The target is a response regulator receiver domain-containing protein from Actinomycetes.

Target sequence: MTLRILLADDQELVRTGLRTLCEREGDSTVIAEAADGHQAVALARAHRPEVVLMDLRLPGMDGITATRRILAEARDAIAPADS

Starting antibody Fv, with heavy chain (HC) and light chain (LC) each numbered sequentially: VH: QVQLQQSGADLVRPGASVKLSCTASGFSITDNFMHWVKQRPEQGLEWIGRILIRRGDIKYAPKFQDKATLTADTSSNTAYLQLSSLTSEDTAVYYCGRNSIIDSWGQGTTLTVSS VL: DIVMTQSQKLMSTSVGDRVSITCKASQIVIELVAWYQQKPGQSPKPLIYLANIRHTGVPDRFTGSGSGTDFTLTINNVQSDDLADYFCLQSLKLPYTFGAGTKLELK

In silico complex, binder last:
Amino acid sequence: MTLRILLADDQELVRTGLRTLCEREGDSTVIAEAADGHQAVALARAHRPEVVLMDLRLPGMDGITATRRILAEARDAIAPADS
Amino acid sequence: QVQLQQSGADLVRPGASVKLSCTASGFSITDNFMHWVKQRPEQGLEWIGRILIRRGDIKYAPKFQDKATLTADTSSNTAYLQLSSLTSEDTAVYYCGRNSIIDSWGQGTTLTVSS
Amino acid sequence: DIVMTQSQKLMSTSVGDRVSITCKASQIVIELVAWYQQKPGQSPKPLIYLANIRHTGVPDRFTGSGSGTDFTLTINNVQSDDLADYFCLQSLKLPYTFGAGTKLELK
């Protein structure tokens, strides 16, 4: 099973480096990259990654706020399926 | 309270250059993408580019690559749009905006290039 | 470039009506769509971001919906103050692009 990763960092070089490290062993793949917190939330909704590597200091919506929104939306999806 | 204050209207000759300013209050431009948008009545809104000064990250729409230069001054909390080799096509209202969703807009600067 | 198409250039309505303004992207933009209101001589006013989240201070009669390529701004109980131009914006891929706008006017 390959882990599906979202990278959220405003530095392109950091994202490139993290992508290389994540994909080196073949057990993880980076399925999306975000440069700000708003993009991170939208891409997490769309791609449903298992792991989000979130920089805390993102332009616009910071990483803490983005993480809270992503987690709340994941909780809501689980709650309606109480079955 | 977040506010973007832009420089006043300008009338310039073709071939000249102009530098428009956008001063932020209530937040730091250092940590936020600052965007510039051009508006003409018949052509609508056109995104010019963005700058994130803390990273030196500047991107332009291809149409504006050779027309616009984005800079910023963190000490005055001010973003700048420089337009070069002005023509009548550059006559427009220019807005600055904050963040990728553009959640705050300046009041706009009217630029008139007399042919 | 991603083209944002607002096929309705002009919409006529009456106070109290429900109006839906559409915006279609030429490529998938997921939920990175924002909506703006603009009145003559004014800068755009933010209404909706992330397709369906209202900005602070925006009345709840404004709602956004859609994902992928098809997006809708719905105005319930239209007020005279809502007569303006409305634009969508995609912010997934550079260059960011706007719709051409939809003007809302009274019948």
């Amino acid at each position: 099973m390959t882990l599906r990763i979202l990278l959220a960092d405003d530095q392109e070089l950091v994202r490139t480096g993290l992508r290389t490290l994540c994909e080196r062993e073949g057990d993880s793949t980076v399925i999306a990259e975000a440069a700000d917190g708003h993009q991170a939330v939208a891409l997490a909704r769309a791609h449903r990654p298992e792991v989000v590597l979130m920089d805390l200091r993102l332009p616009g919506m910071d990483g803490i706020t983005a993480t809270r929104r992503i987690l709340a939306e994941a909780r809501d999806a689980i709650a309606p399926a109480d079955s | 309270q977040v506010q973007l204050q832009q420089s006043g209207a300008d009338l310039v000759r073709p071939g000249a250059s102009v530098k428009l300013s956008c001063t932020a209050s209530g937040f730091s431009i250092t940590d936020n993408f600052m965007h510039w948008v051009k508006q003409r009545p018949e052509q609508g809104l056109e995104w010019i580019g963005r700058i994130l000064i803390r990273r030196g990250d500047i991107k332009y729409a291809p149409k504006f690559q050779d027309k616009a230069t984005l800079t910023a001054d963190t000490s005055s909390n001010t973003a700048y749009l420089q337009l070069s080799s002005l023509t009548s096509e550059d006559t427009a209202v220019y807005y600055c905006g904050r963040n990728s969703i553009i959640d705050s807009w300046g009041q706009g600067t009217t630029l008139t290039v007399s042919s | 470039d991603i083209v944002m198409t607002q096929s309705q250039k002009l919409m006529s309505t009456s106070v109290g009506d429900r109006v839906s303004i559409t915006c279609k992207a030429s490529q998938i933009v997921i939920e990175l769509v924002a909506w703006y209101q603009q009145k003559p001589g004014q800068s755009p006013k933010p209404l909706i971001y992330l397709a369906n989240i209202r900005h602070t201070g925006v009345p709840d009669r404004f709602t956004g919906s859609g994902s992928g390529t098809d997006f809708t701004l719905t105005i319930n109980n239209v007020q005279s103050d809502d007569l303006a131009d409305y634009f969508c914006l995609q912010s997934l891929k550079l260059p960011y692009t706007f719709g051409a706008g939809t003007k809302l006017e009274l019948k």

All structures here are predictions, and effects on binding are computed from their interfaces, not measured.

## Variant 1

HC L52Y + HC N99S + LC E31D ranks better than the start and becomes the working design. In CDR-H2, Tyr52 keeps leucine's packing against target Asp10 and Pro59 and adds a hydrogen bond to Asp10. LC Asp31 forms a salt bridge with target Arg45, which the glutamate only grazed.

The smaller HC Ser99 eases off target Gly60, whose backbone now bonds to HC Asn32. HC Ser100 switches its hydrogen bond from target Asp36 to His38, while LC Asn52 gains one to target Arg45 and LC Ile30 loses target Ala46. No single swap can take the credit.

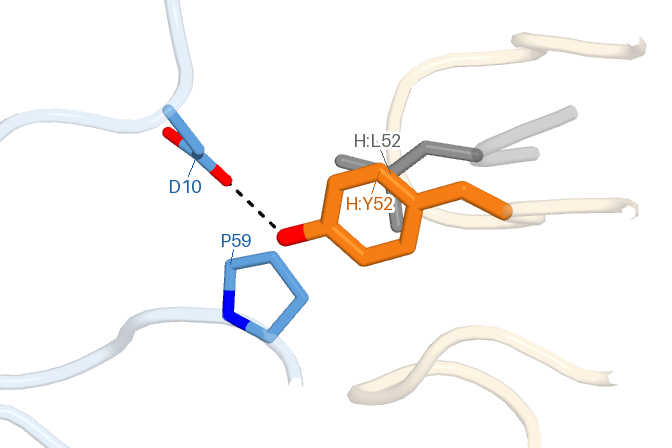
HC L52Y beside target Asp10 and Pro59, with the old side chain gray, the new one orange and target residues blue. Dashes in these pictures mark polar contacts in a single prediction; some don't hold up in repeat predictions, and the text doesn't count them.

## Variant 2

HC R54H underperforms the working design in silico. Arg54 in CDR-H2 lies against target Arg57 despite their like charges. Histidine keeps that packing, relieves the repulsion and adds a hydrogen bond, so the contacts do not explain the setback.

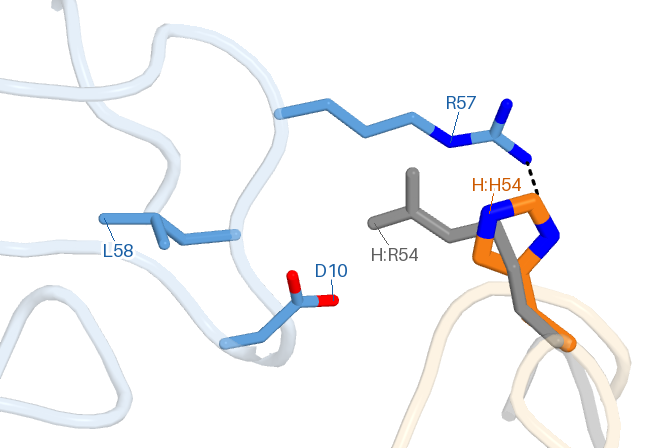
HC R54H with target Asp10, Arg57 and Leu58.

## Variant 3

HC Y52R comes out behind in the prediction. Arginine still meets target Pro59, but trades tyrosine's hydrogen bond and packing at target Asp10 for a salt bridge. A ring that covers both residues may be worth more than another charge beside HC Arg54 and Arg55.

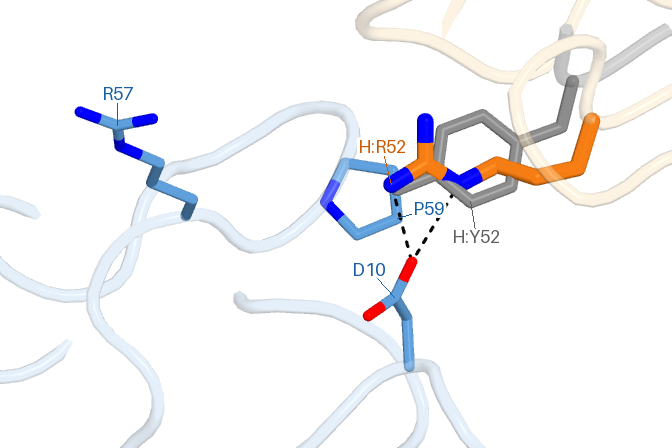
HC Y52R with target Asp10, Arg57 and Pro59.

## Variant 4

HC S99E is predicted to bind worse. Serine in CDR-H3 only brushes target His38, Gly60 and Met61. Glutamate presses against Gly60, and HC Asn32 loses its bond to that backbone, suggesting that a longer side chain crowds out a useful neighbor.

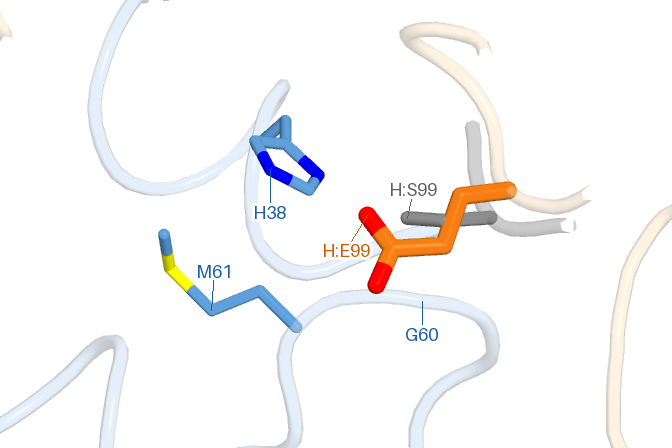
HC S99E with target His38, Gly60 and Met61.

## Variant 5

HC R55Y + LC Y49N ranks far worse. The swaps remove the CDR-H2 arginine that pairs with target Asp10 and the framework ring that rests on target His38. The antibody cannot be placed reliably, so the new contacts are unknown and either swap could be responsible.

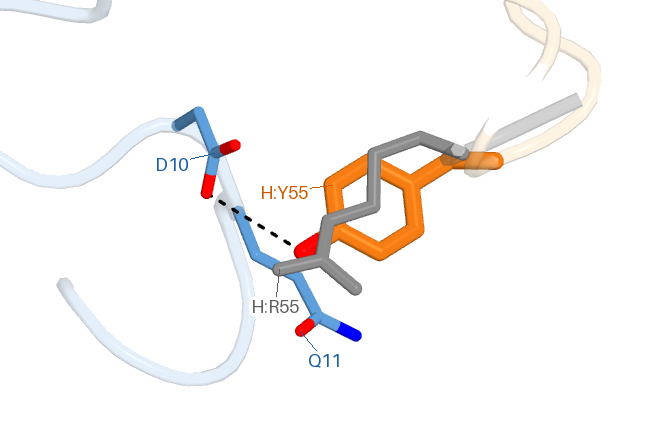
HC R55Y with target Asp10 and Gln11.

## Variant 6

With HC I29L + HC R55Y + HC I101F, predicted binding is much worse, and the binding geometry is again uncertain. Ile29 in CDR-H1 has no steady target contact, while Ile101 in CDR-H3 sits against target His38, where phenylalanine adds bulk. Sharing R55Y with variant 5 makes the loss of arginine a suspect, though this swap is never isolated.

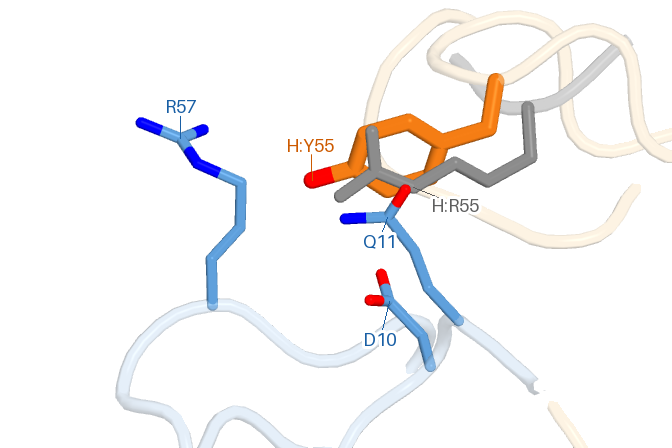
HC R55Y with target Asp10, Gln11 and Arg57.

## Variant 7

LC L50I + LC I53E falls far behind in the prediction, with no trustworthy model of the complex. Both sites are in CDR-L2: Leu50 nestles against target His38, Val41 and Ala42, and Ile53 against target Arg69. Earlier branching at 50 may fit the helix poorly, or glutamate may fail to replace the nonpolar packing at 53, despite Arg69's opposite charge.

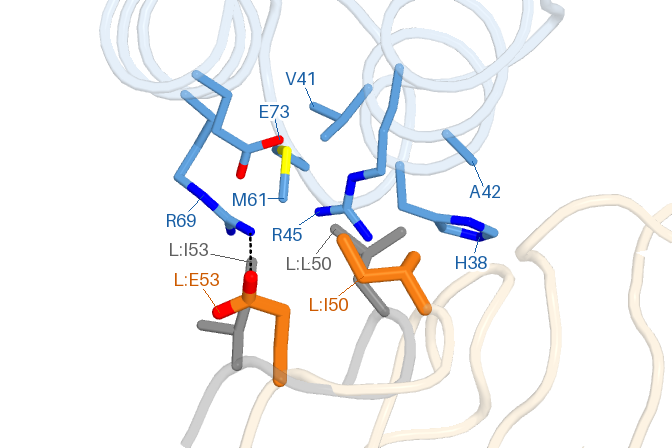
LC L50I + LC I53E with target His38, Val41, Ala42, Arg45 and Arg69.

## Variant 8

LC L92Y outperforms the working design in silico and is carried forward. Leucine and tyrosine at this CDR-L3 site both just skim target Gln39. The visible gain is elsewhere, as LC Asp31 now lies snugly against target Arg45. The benefit may be indirect, but the contacts say little about its cause.

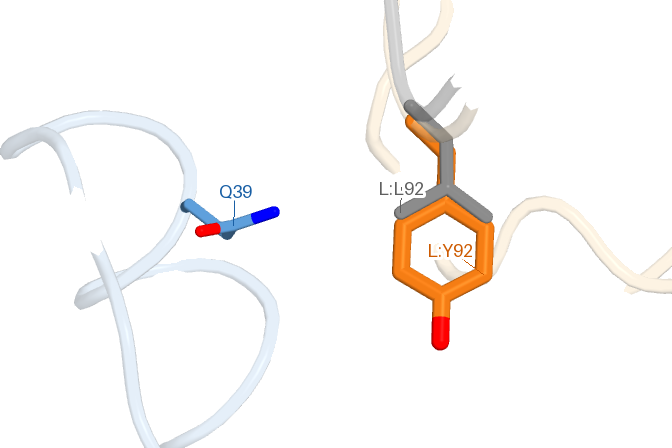
LC L92Y with target Gln39.

## Variant 9

HC R54Y + HC S99W ranks worse. Tyr54, like the earlier histidine, hydrogen-bonds to target Arg57, and HC Asp31 picks up a salt bridge there. Trp99 leans on target His38 and Gly60, but HC Asn32 again loses its bond to Gly60. That echoes the crowding inferred for glutamate, although either swap may contribute.

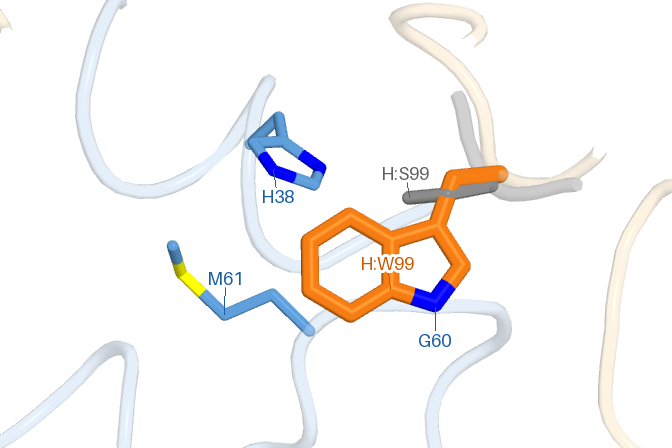
HC S99W with target His38, Gly60 and Met61.

## Variant 10

HC R55P is predicted to bind worse. Arginine lies along target Asp10 and Gln11 and forms a salt bridge with Asp10, whereas the short, uncharged proline hardly reaches either. HC Arg54 takes up a bridge to Asp10, apparently without making good the loss.

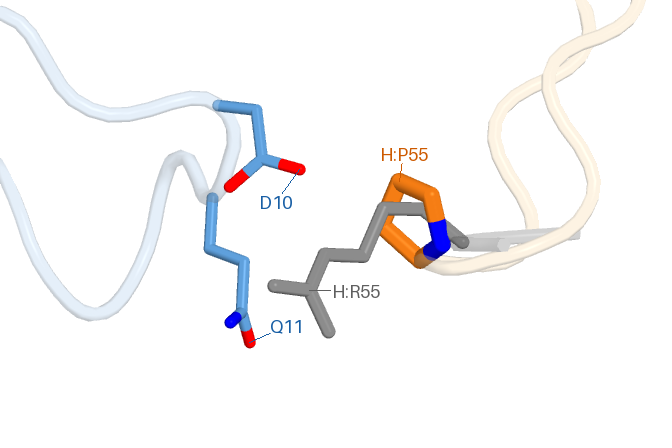
HC R55P with target Asp10 and Gln11.

## Variant 11

HC S100T underperforms in silico. Serine in CDR-H3 hydrogen-bonds to target His38. Threonine bonds to target Asp36 instead and rests against both residues. Its extra methyl may turn the hydroxyl away from the more useful partner.

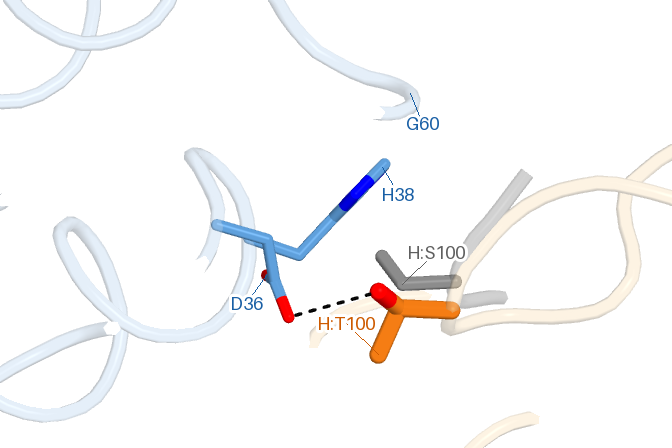
HC S100T with target Asp36, His38 and Gly60.

## Variant 12

HC Y52K + HC S99I + HC S100R comes out far behind in the prediction. The swaps remove the ring over target Asp10 and Pro59 and enlarge both small CDR-H3 residues near target His38. Crowding is plausible, but the modelled placement is too uncertain to show it.

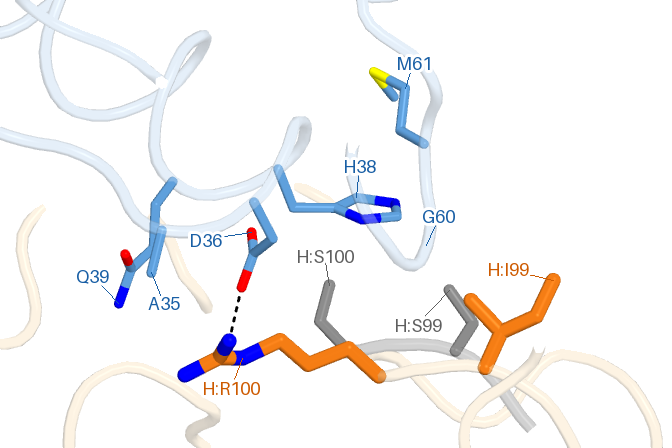
HC S100R + HC S99I with target Asp36, His38, Gly60 and Met61.

## Variant 13

HC R55K ranks worse. Lysine keeps the positive charge and still touches target Asp10, yet loses the salt bridge and the contact with target Gln11. LC Asp31 also loosens against target Arg45. Charge alone seems insufficient at HC 55, where arginine's reach and broad guanidinium group probably matter.

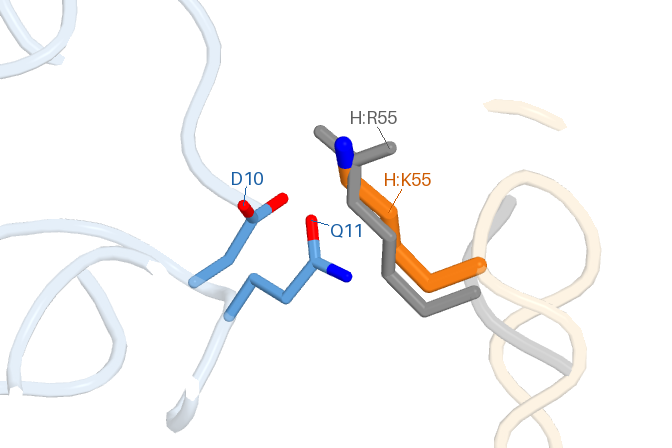
HC R55K with target Asp10 and Gln11.

## Variant 14

For HC S100A + LC L50H + LC Y92W, the prediction is worse binding. Ala100 touches target His38 but has no hydroxyl to bond with it. His50 supplies a bond to His38 while giving up target Ala42, and Trp92 settles onto target Gln39 and Leu43.

Elsewhere, LC Tyr49 shifts from target His38 to Arg69, and the hydrogen bonds from HC Asn32 to target Gly60 and HC Tyr52 to target Asp10 disappear. These losses may outweigh the gains.

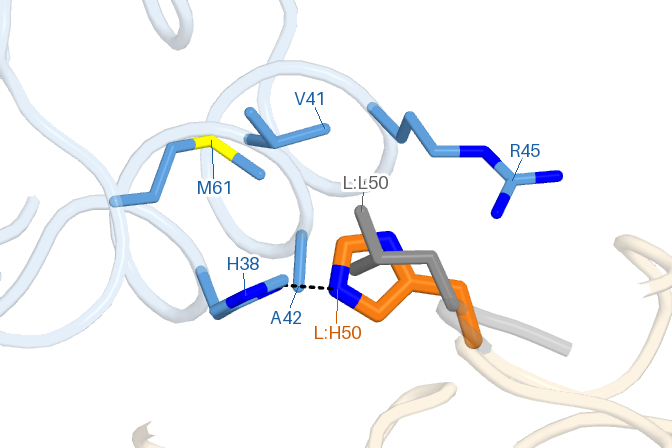
LC L50H with target His38, Val41, Ala42 and Arg45.

## Variant 15

HC N32D + HC F33Y comes out ahead in the prediction, and both CDR-H1 swaps join the working design. Asp32 retains asparagine's contact with target Pro59 and its bond to the Gly60 backbone. Tyr33 lies against target Asp36 and Pro59, as phenylalanine did. A carboxylate could accept that backbone bond more strongly, but the unchanged contacts leave the gain unexplained.

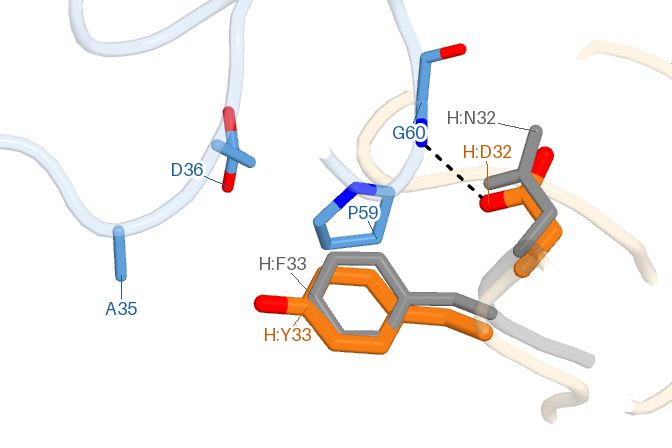
HC F33Y + HC N32D with target Asp36, Pro59 and Gly60.

## Variant 16

HC Y52M + HC I101H + LC I30M ranks much worse. Met52 loses the bond to target Asp10 and scarcely contacts it or Pro59, while HC Tyr33 slips off target Asp36. In CDR-L1, Met30 keeps target Leu43 but loses Ala42. His101 adds a hydrogen bond to target His38, seemingly too little to offset the looser fit on both chains.

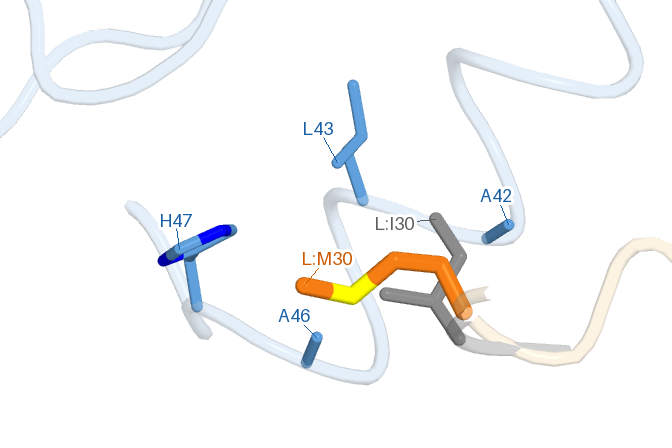
LC I30M with target Ala42, Leu43 and Ala46.

## Variant 17

HC D31E + HC Y52R + HC R55F underperforms by a wide margin in silico. Glu31 in CDR-H1 loses aspartate's salt bridge with target Arg57 and only grazes Pro59. Arg52 pairs with target Asp10 as in variant 3, while Phe55 covers Asp10 and Gln11 without a charge. HC Tyr33 and Arg54 also lose their packing on target Asp36 and Arg57, respectively. Moving the charge from 55 to 52 does not appear to preserve the fit.

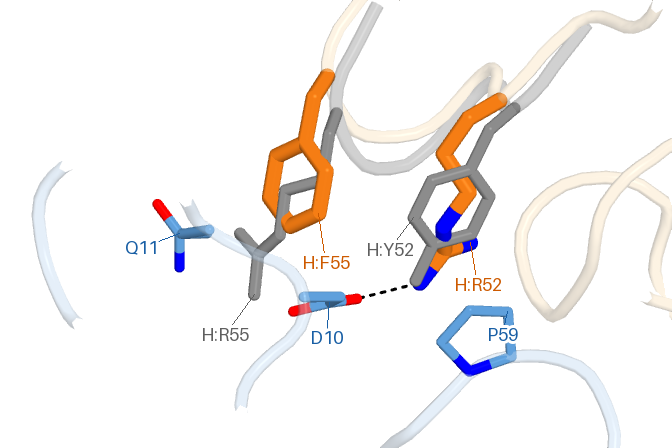
HC Y52R + HC R55F with target Asp10, Gln11 and Pro59.

## What the predictions favor

The best design is variant 15, carrying HC N32D + HC F33Y + HC L52Y + HC N99S + LC E31D + LC L92Y. It ranks far better than the start, and its predicted interface is moderately confident.

Final sequence: VH: QVQLQQSGADLVRPGASVKLSCTASGFSITDDYMHWVKQRPEQGLEWIGRIYIRRGDIKYAPKFQDKATLTADTSSNTAYLQLSSLTSEDTAVYYCGRSSIIDSWGQGTTLTVSS VL: DIVMTQSQKLMSTSVGDRVSITCKASQIVIDLVAWYQQKPGQSPKPLIYLANIRHTGVPDRFTGSGSGTDFTLTINNVQSDDLADYFCLQSYKLPYTFGAGTKLELK

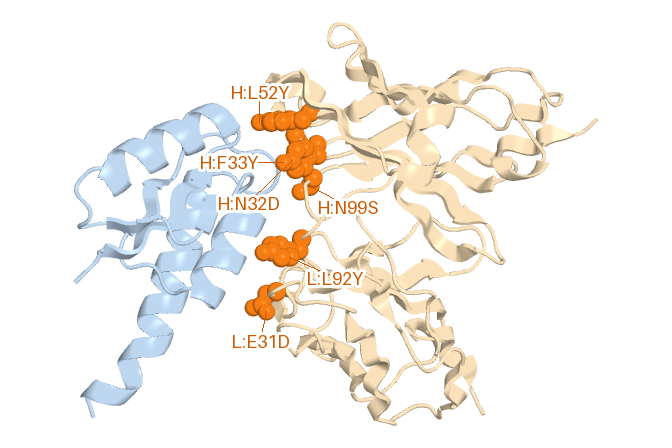
The final complex, with the target pale blue, the binder pale orange and side chains that differ from the start as orange spheres.

At the target's loops, the predictions favor arginine at HC 55 and tyrosine at HC 52 around Asp10, with Arg54 alongside. HC Asp31 pairs with target Arg57, while HC Asp32 and Tyr33 cover target Pro59, the former also bonding to the Gly60 backbone. Small serines suit HC 99 and 100, apparently leaving room for that bond and supplying another to target His38.

Along the target helix from His38 to Arg45, the favored surface is largely hydrophobic: HC Ile101 and LC Ile30, Leu32, Tyr49 and Leu50. LC Asp31 and Asn52 give target Arg45 polar partners, LC Ile53 rests on target Arg69, and tyrosine is preferred to leucine at LC 92. Evidence for most of these hydrophobic positions comes only from combined swaps or retained contacts.

The predictions discourage enlarging HC 99 or 100, replacing either CDR-H2 arginine, and trading the HC 52 ring for a flexible chain. An added salt bridge or hydrogen bond is a poor guide when it costs an existing close fit.